The starting design is a 93-residue helical minibinder, modeled against a patch of strands and loops on a WYL domain-containing protein from Pseudoalteromonas.

Target: MQAKEEQYFRYIEAVLFRQGEIQTGTFQDKFKLSRPSARRYLTDFIARYQIDAHYNESEKAYVLATPFTPNYISQDFTEYASLIGEQYVHNLSTSTIATLPLPHRKLNPTILRPILNACRRQSVLDIRYQSIKEGGETERIIRPHTLVNSGLRYHLRAYCEDAKGFRDFSLSRILSACPEFKCKAQMYKKDDEAWQQEVTLTIMPDPRLSDYAQQVIAHDFDMSGNKKQLKTNVALLNYLISILRLDVQHPSPEAQQIVMDPDCYRTLRKQKLLWN

Starting binder: SREWRELLDEIKRNIAAENVEDALRIARRYLEKAEEVARRAPISPPDLRKLAILLKHMLENAEEYMREEGATEEQREELRRLRRRIQEFLRRQ

The two are predicted to dock like this:
């Protein structure tokens, strides 16, 4: 009971908080609710949290009069976009939210089920893998544990029996995966030292910026003391550095915006945790 | 060869074990089958590496079940003998 109500309240809150209004019909359509039921959830949410919102008859919507503090949603706009938006829609003329048409990496759909099952069941896969370095196909027996979205691609974190270590396999380069097989053997997530080792990445505004511009950037990233700490692990660290472009220096500080904190850089370099 | 590929596929389908005795039986069975195929056909280096990994998994299955359930001295002796036979077989290839 609470799970369904929470789902509805999360949606209502996201729309009302971000858009300032929520139409009864849109809520009905989203969850296939009767109009009386939809109105009850809307009025219950407003009453329970004492939201200053009023029904506008001509718009058929509850309209927010004053801001409120969210009870369910995060401050992350991406959460709102996910709750409201359909996935990328080819008819962009009807969408308020558009996404960049990034190139999709090709994925063989027949490998996804064995991979997901192997991660869930701690089983073993025999894969054919296209190696850029070797310029050809190789076969690998792996013990996968985590599918990672690193921003522009997915990779599979797995123990590689051939390499006798944990490796990252680009998902798009896995040409086939045999149905997973069960083995009692070890070497899964809990054994992945790099995955288990926590590390903190500290970022700050680019010091080449004016003092004012640095404060704007600090505000943008919700920094404290002109710095932001990002907790991750050793296995993900350099992917995070790369997606944030902290491993390059743009000639324009306005384009760079953020850099790694120098003390953080020195610490990570001394620990030999950086790719470069 | 095709014969080696068929054996490797069979091993992958049947490598799962439920207890100590099952794990030892599987290891013994597939070592014997590998010895028989080796008399008829050479094994390629990639297939040999995969076979070695799979045989290692069979031994690890037995070791894990012994750790969890305990094992008789006879079972421990058989594991040691199988390990030596596997090492010897792989060295000869």
């Amino acid at each position: 009971m609470q799970a369904k109500e929470e789902q509805y309240f999360r949606y209502i809150e996201a729309v009302l908080f971000r858009q300032g209004e929520i139409q009864t019909g849109t809520f009905q359509d989203k969850f296939k609710l009767s109009r009386p039921s939809a109105r009850r959830y809307l009025t219950d949410f407003i009453a329970r949290y004492q939201i200053d919102a009023h029904y506008n008859e001509s718009e058929k919507a509850y309209v927010l009069a004053t801001p409120f503090t969210p009870n369910y949603i995060s401050q992350d706009f991406t959460e709102y976009a996910s709750l409201i938006g359909e996935q990328y829609v080819h008819n962009l003329s009807t969408s308020t939210i558009a996404t960049l048409p990034l190139p999709h990496r090709k994925l063989n759909p027949t490998i996804l089920r064995p991979i997901l099952n192997a991660c869930r069941r701690q089983s073993v896969l025999d894969i054919r893998y296209q190696s850029i370095k070797e310029g050809g196909e190789t076969e690998r027996i792996i013990r996968p544990h985590t599918l990672v979205n690193s921003g522009l691609r997915y990779h599979l974190r797995a123990y590689c029996e051939d390499a006798k270590g944990f490796r990252d396999f680009s998902l798009s380069r896995i040409l086939s995966a045999c149905p997973e097989f069960k083995c009692k053997a070890q070497m899964y997530k809990k054994d992945d030292e790099a995955w288990q080792q926590e590390v903190t990445l500290t970022i700050m505004p680019d010091p080449r910026l004016s003092d004012y511009a640095q404060q704007v950037i600090a505000h943008d990233f919700d920094m404290s003391g002109n710095k932001k700490q990002l907790k991750t692990n050793v296995a993900l660290l350099n992917y995070l550095i790369s997606i944030l472009r902290l491993d390059v220096q743009h000639p324009s500080p306005e384009a760079q915006q953020i850099v790694m904190d120098p003390d953080c850089y020195r610490t990570l370099r001394k620990q030999k945790l950086l790719w470069n | 060869s095709r014969e080696w590929r068929e054996l490797l596929d069979e091993i992958k389908r049947n490598i799962a074990a439920e207890n100590v005795e099952d794990a030892l039986r599987i290891a013994r069975r597939y070592l014997e089958k590998a010895e028989e195929v080796a008399r008829r056909a050479p094994i390629s280096p990639p297939d040999l590496r995969k076979l070695a990994i799979l045989l290692k998994h069979m031994l690890e299955n037995a070791e894990e079940y012994m750790r969890e359930e305990g094992a008789t001295e006879e079972q421990r002796e058989e594991l040691r003998r199988l390990r030596r036979r596997i090492q010897e077989f792989l060295r000869r290839q």

Binder helix 3 supplies most of the interface, running from the target's Ile141 and Asp162 past Glu161 to Lys184. Helix 1 and the loop after it reach the target's Asp126, Glu139 and Phe181. All structures and binding effects here are computed, and none has been checked at the bench. Each mutant is compared with the parent, meaning the best design so far.

## Lys12Tyr

With Lys12Tyr, the binder is predicted to underperform the parent badly. Lys12, on helix 1, forms a salt bridge with target Asp126 and rests against Phe181. Tyrosine could offer packing but no positive charge, which may be why the mutant has no reliable placement on the target.

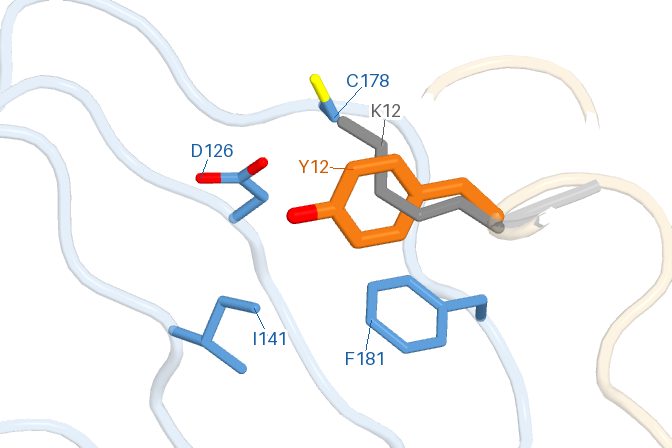
Lys12Tyr overlaid on the parent's pose near target Asp126 and Phe181, with the old side chain gray, the new one orange and target residues blue. Only one of the repeated predictions is pictured each time, with dashes for its possible hydrogen bonds; the text follows the consensus of the predictions, so the two can differ.

## His57Gln

The binder bearing His57Gln is expected to engage the target less tightly than the parent. His57, on helix 3, hydrogen-bonds to target Arg143 and Glu161 and touches Cys183. Glutamine can also hydrogen-bond, yet no convincing complex emerges, so it may be a poor substitute for the ring's packing.

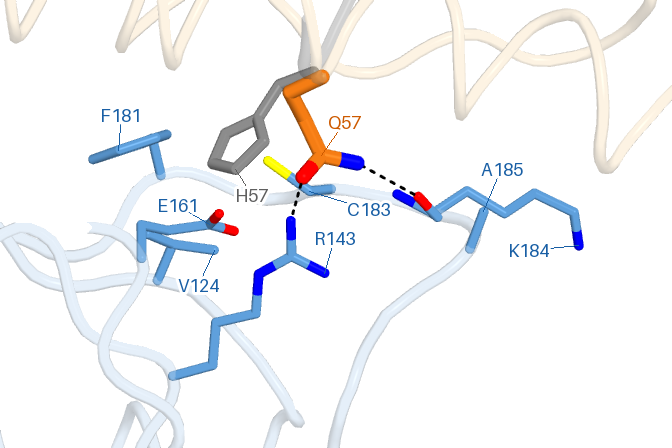
His57Gln among target Val124, Arg143, Glu161 and Cys183.

## Leu54Phe

My guess from the modeling is that Leu54Phe weakens binding. Leu54 on helix 3 nestles against target Ile141 and Phe181. The mutant's position is uncertain, but since phenylalanine is also hydrophobic, I suspect size or shape.

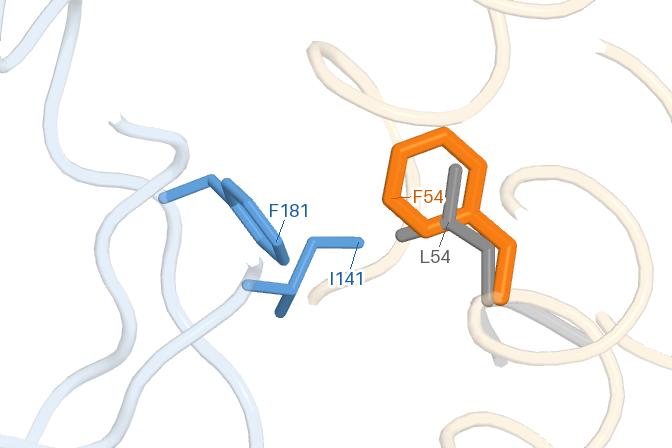
Leu54Phe beside target Ile141 and Phe181.

## Ile15Thr/Arg49Ala

The binder with Ile15Thr/Arg49Ala should, by prediction, bind far less avidly than the parent. Loop residue Ile15 leans on target Phe181, while Arg49 on helix 3 pairs with target Asp162, close to the like-charged Arg140. The mutant finds no dependable pose, and either the reduced hydrophobic surface or the missing charge could be responsible.

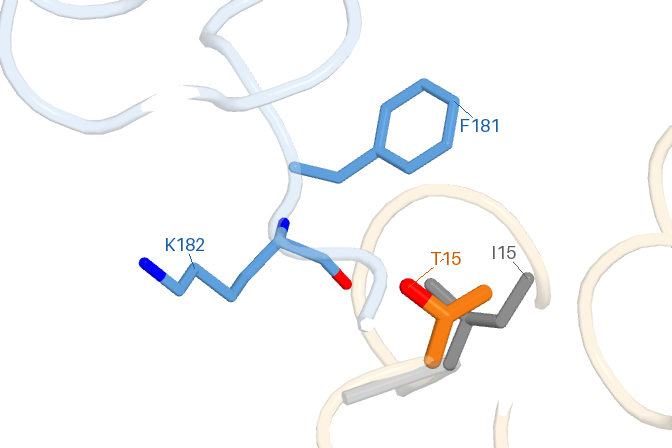
Ile15Thr overlaid on the parent's pose, near target Phe181 and Lys182.

## Arg5Thr

The Arg5Thr variant is predicted to bind much worse. Arg5 reaches from helix 1 to form a salt bridge with target Glu139. Short, neutral threonine cannot replace that pairing, a plausible reason the docking becomes unreliable.

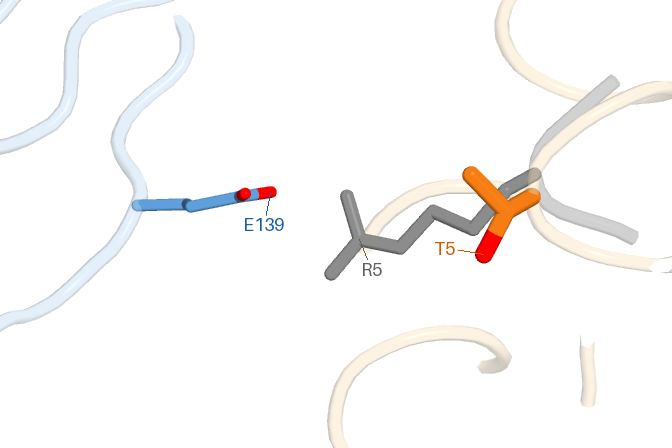
Arg5Thr and target Glu139.

## Lys50Asn

Here is the call for Lys50Asn: computed binding is sharply down. Lys50 on helix 3 lies against target Ile141 and bridges both Asp126 and Glu139. Asparagine probably lacks the reach and charge this acidic patch calls for, and no trustworthy pose remains.

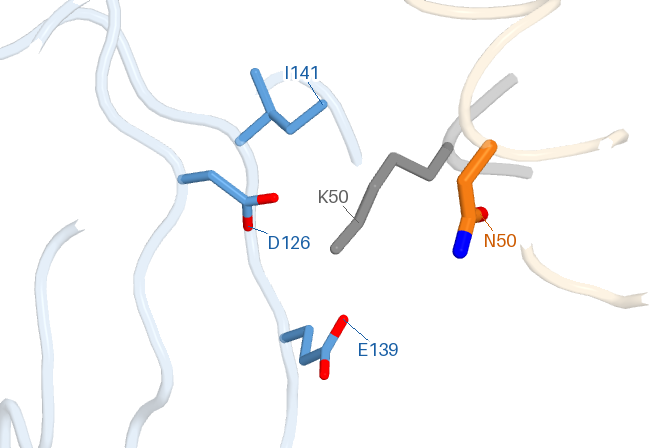
Lys50Asn overlaid on the parent's pose, with target Asp126, Glu139 and Ile141.

## Arg5Asp/Glu68Thr

Assessed together, Arg5Asp/Glu68Thr leave predicted binding far below the parent's. Binder Arg5 pairs with target Glu139, and Glu68 on helix 3 with target Lys184. The mutant, which cannot be placed with confidence, gives up both complementary charges, and aspartate may also repel Glu139. The two effects can't be separated here.

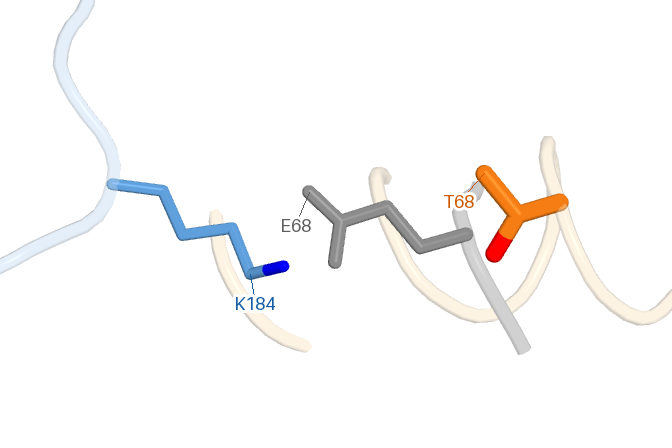
Glu68Thr and target Lys184.

## Glu60Gln/Glu68Val

The binder bearing Glu60Gln/Glu68Val is modeled as engaging the target far less tightly than the parent. On helix 3, Glu60 pairs with target Arg143 and touches Ala185, while Glu68 pairs with Lys184. Neutralizing both leaves the binding mode unresolved, though one substitution could account for most of the damage.

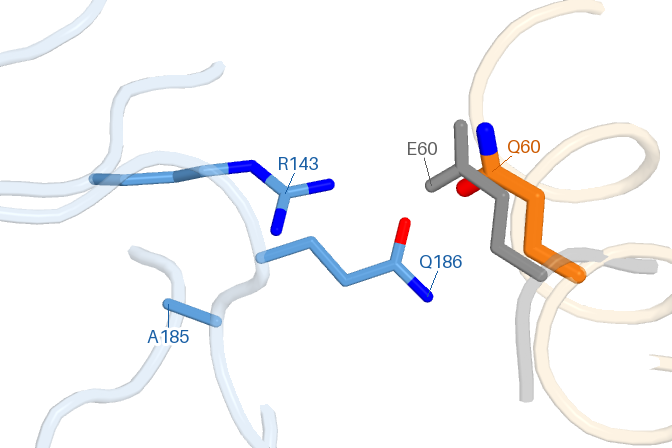
Glu60Gln near target Arg143, Ala185 and Gln186.

## Glu64Ala

My reading of the prediction is that Glu64Ala strengthens binding. Glu64 on helix 3 contacts target Lys184 and hydrogen-bonds to Gln186, whereas alanine keeps only the Lys184 contact. The contacts don't explain the gain, but they suggest that the hydrogen bond is dispensable. This mutant becomes the parent.

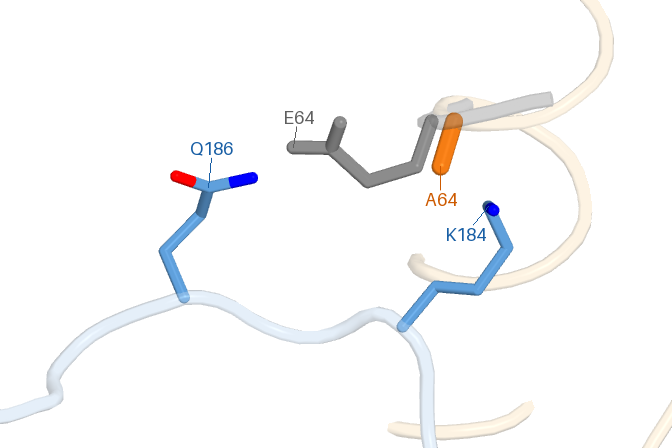
Glu64Ala beside target Lys184 and Gln186.

## Asp9Asn

The binder with Asp9Asn is expected to bind much less avidly than the new parent. Asp9 on helix 1 has no persistent contact with the target, yet the mutant loses a well-defined pose. The aspartate might support its helix or orient nearby basic side chains, but that is speculation.

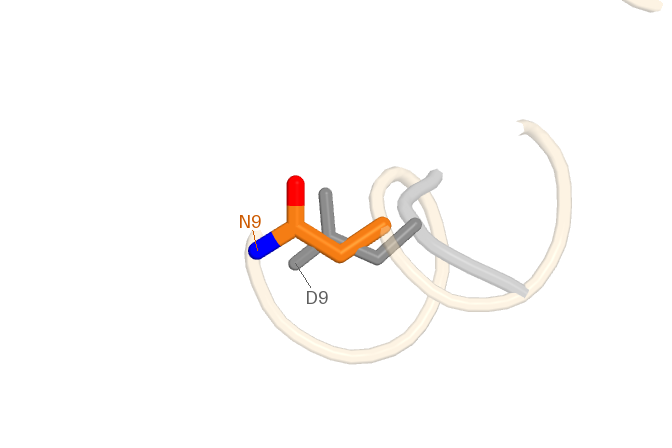
Asp9Asn, with no target residue close enough to draw.

## Lys56Glu

The Lys56Glu variant binds worse, going by the prediction. Lys56 on helix 3 forms a salt bridge with target Glu161, while glutamate makes no lasting contact. The cost may come from putting negative charge near an acidic loop as much as from losing the bridge.

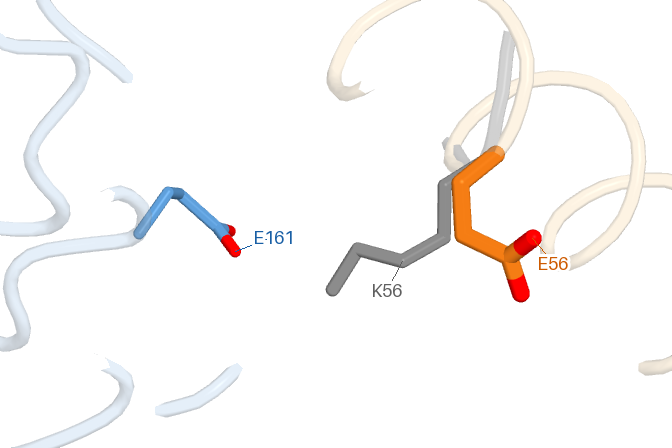
Lys56Glu and target Glu161.

## His57Gln/Glu68Gln

The call for His57Gln/Glu68Gln is that predicted binding is far down. In this parent, His57 sits among target Val124, Arg143, Glu161 and Cys183, hydrogen-bonding to the charged pair, and Glu68 bridges to Lys184. The mutant has no credible docked arrangement. His57Gln already hurt the starting design, and neutralizing Glu68 may add to that.

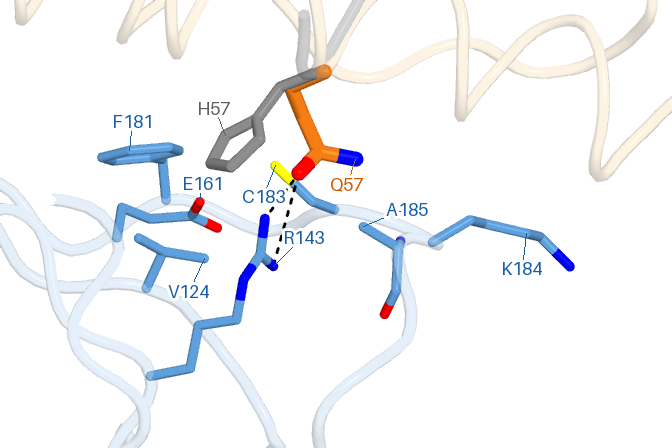
His57Gln with target Val124, Arg143, Glu161 and Cys183.

## Leu55Phe/His57Met

With Leu55Phe/His57Met, the binder is predicted to outperform the parent by a wide margin. Met57 gives up histidine's hydrogen bonds and its contact with target Arg143, keeps Val124, Glu161 and Cys183, and adds Ile141. Elsewhere, binder Lys12 now touches target Pro179, and binder Asn61 gains a hydrogen bond to the backbone of target Ala185.

A flexible, nonpolar side chain plausibly suits this partly hydrophobic site, which would also fit glutamine's poor showing. Binder position 55, also on helix 3, has no steady target contact before or after, but an indirect contribution can't be excluded. Both substitutions carry forward into the new parent.

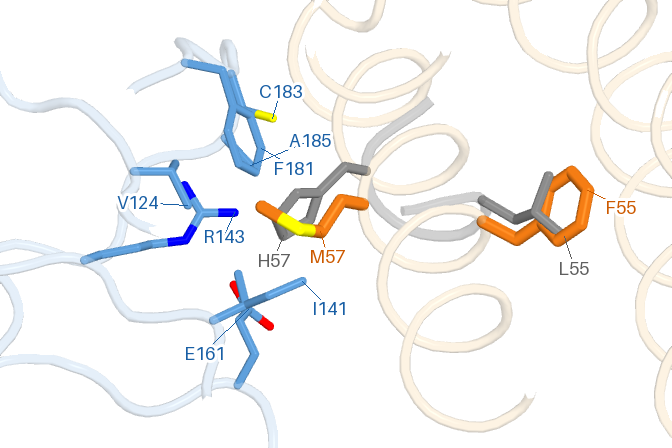
His57Met and Leu55Phe, with target Val124, Ile141, Glu161 and Cys183.

## Lys33Arg/Glu60Asp

The binder bearing Lys33Arg/Glu60Asp is expected to engage the target about as tightly as the parent. Position 33 on helix 2 stays out of the interface. The shorter Asp60 loses the bridge to target Arg143 but also escapes the like charge of Glu161, perhaps an even trade.

Binder Leu54, Lys56 and Asn61 also lose their respective contacts with target Phe181, Glu161 and Cys183, at no evident net cost. The parent stays.

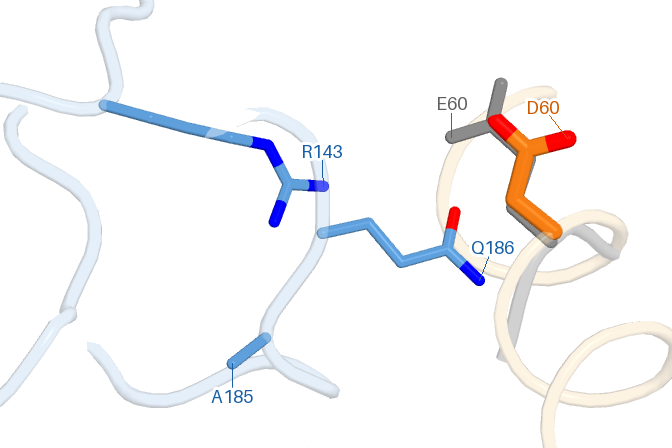
Glu60Asp near target Arg143, Ala185 and Gln186.

## Ala64Glu

My guess from the models is that Ala64Glu leaves binding essentially unchanged. The restored glutamate touches target Ala185 as well as Lys184, while binder Met57 loses contact with target Glu161 and Asn61 loses its hydrogen bond to Ala185. Alanine's earlier advantage therefore seems to depend on context. The parent keeps Ala64.

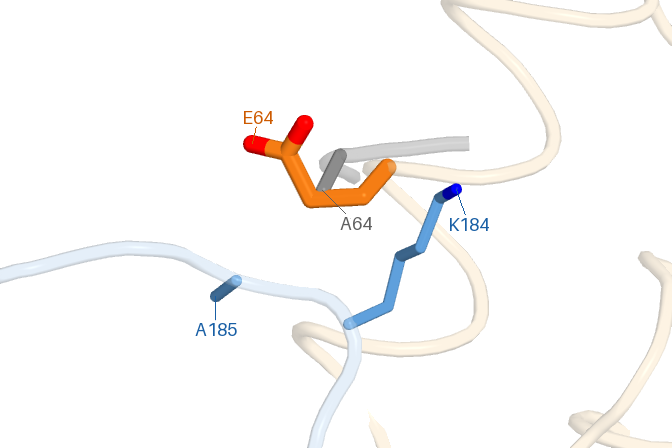
Ala64Glu beside target Lys184 and Ala185.

## Glu68Lys

The binder with Glu68Lys is predicted to bind less avidly than the parent. A salt bridge with target Lys184 becomes a close approach of two positive charges, so repulsion is the likely cause. Binder Glu60 also loses its bridge to target Arg143, and a new contact between binder Ala16 and target Lys182 apparently doesn't compensate.

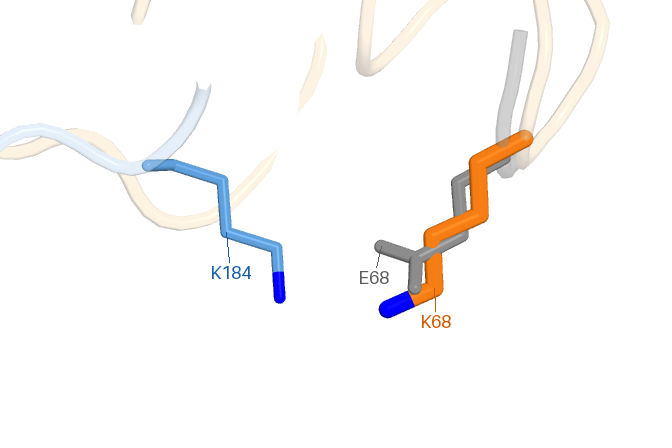
Glu68Lys and target Lys184.

## What this target wants

The best design overall carries Leu55Phe/His57Met/Glu64Ala. Its interface is modeled with confidence, and it is predicted to bind far better than the starting design.

Final binder: SREWRELLDEIKRNIAAENVEDALRIARRYLEKAEEVARRAPISPPDLRKLAILFKMMLENAEAYMREEGATEEQREELRRLRRRIQEFLRRQ

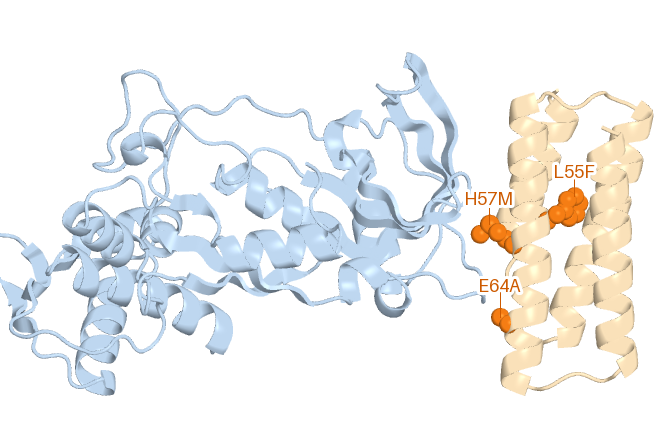
The final complex, with the target pale blue, the binder pale orange and side chains that differ from the start as orange spheres.

The predictions favor a hydrophobic center flanked by complementary charges. On the binder, that means long, positive side chains at 5, 12 and 50 facing target Asp126 and Glu139, lysine at 56 near Glu161, and an acid at 68 facing Lys184. In the center, binder Ile15, Ile53, Leu54 and Met57 cover target Val124, Ile141, Phe181 and Cys183, with Met57 tested only alongside Phe55. Binder Asn61 hydrogen-bonds to the target backbone, though it was never varied.

There is some latitude at binder position 64, where alanine and glutamate fare alike in the final background, and at 60, where aspartate is tolerated together with Lys33Arg. The predictions argue against removing the charges at 5, 12 or 50, reversing those at 56 or 68, and placing phenylalanine at 54 or glutamine at 57. They also favor keeping Asp9, so a residue without a target contact is not automatically free to change.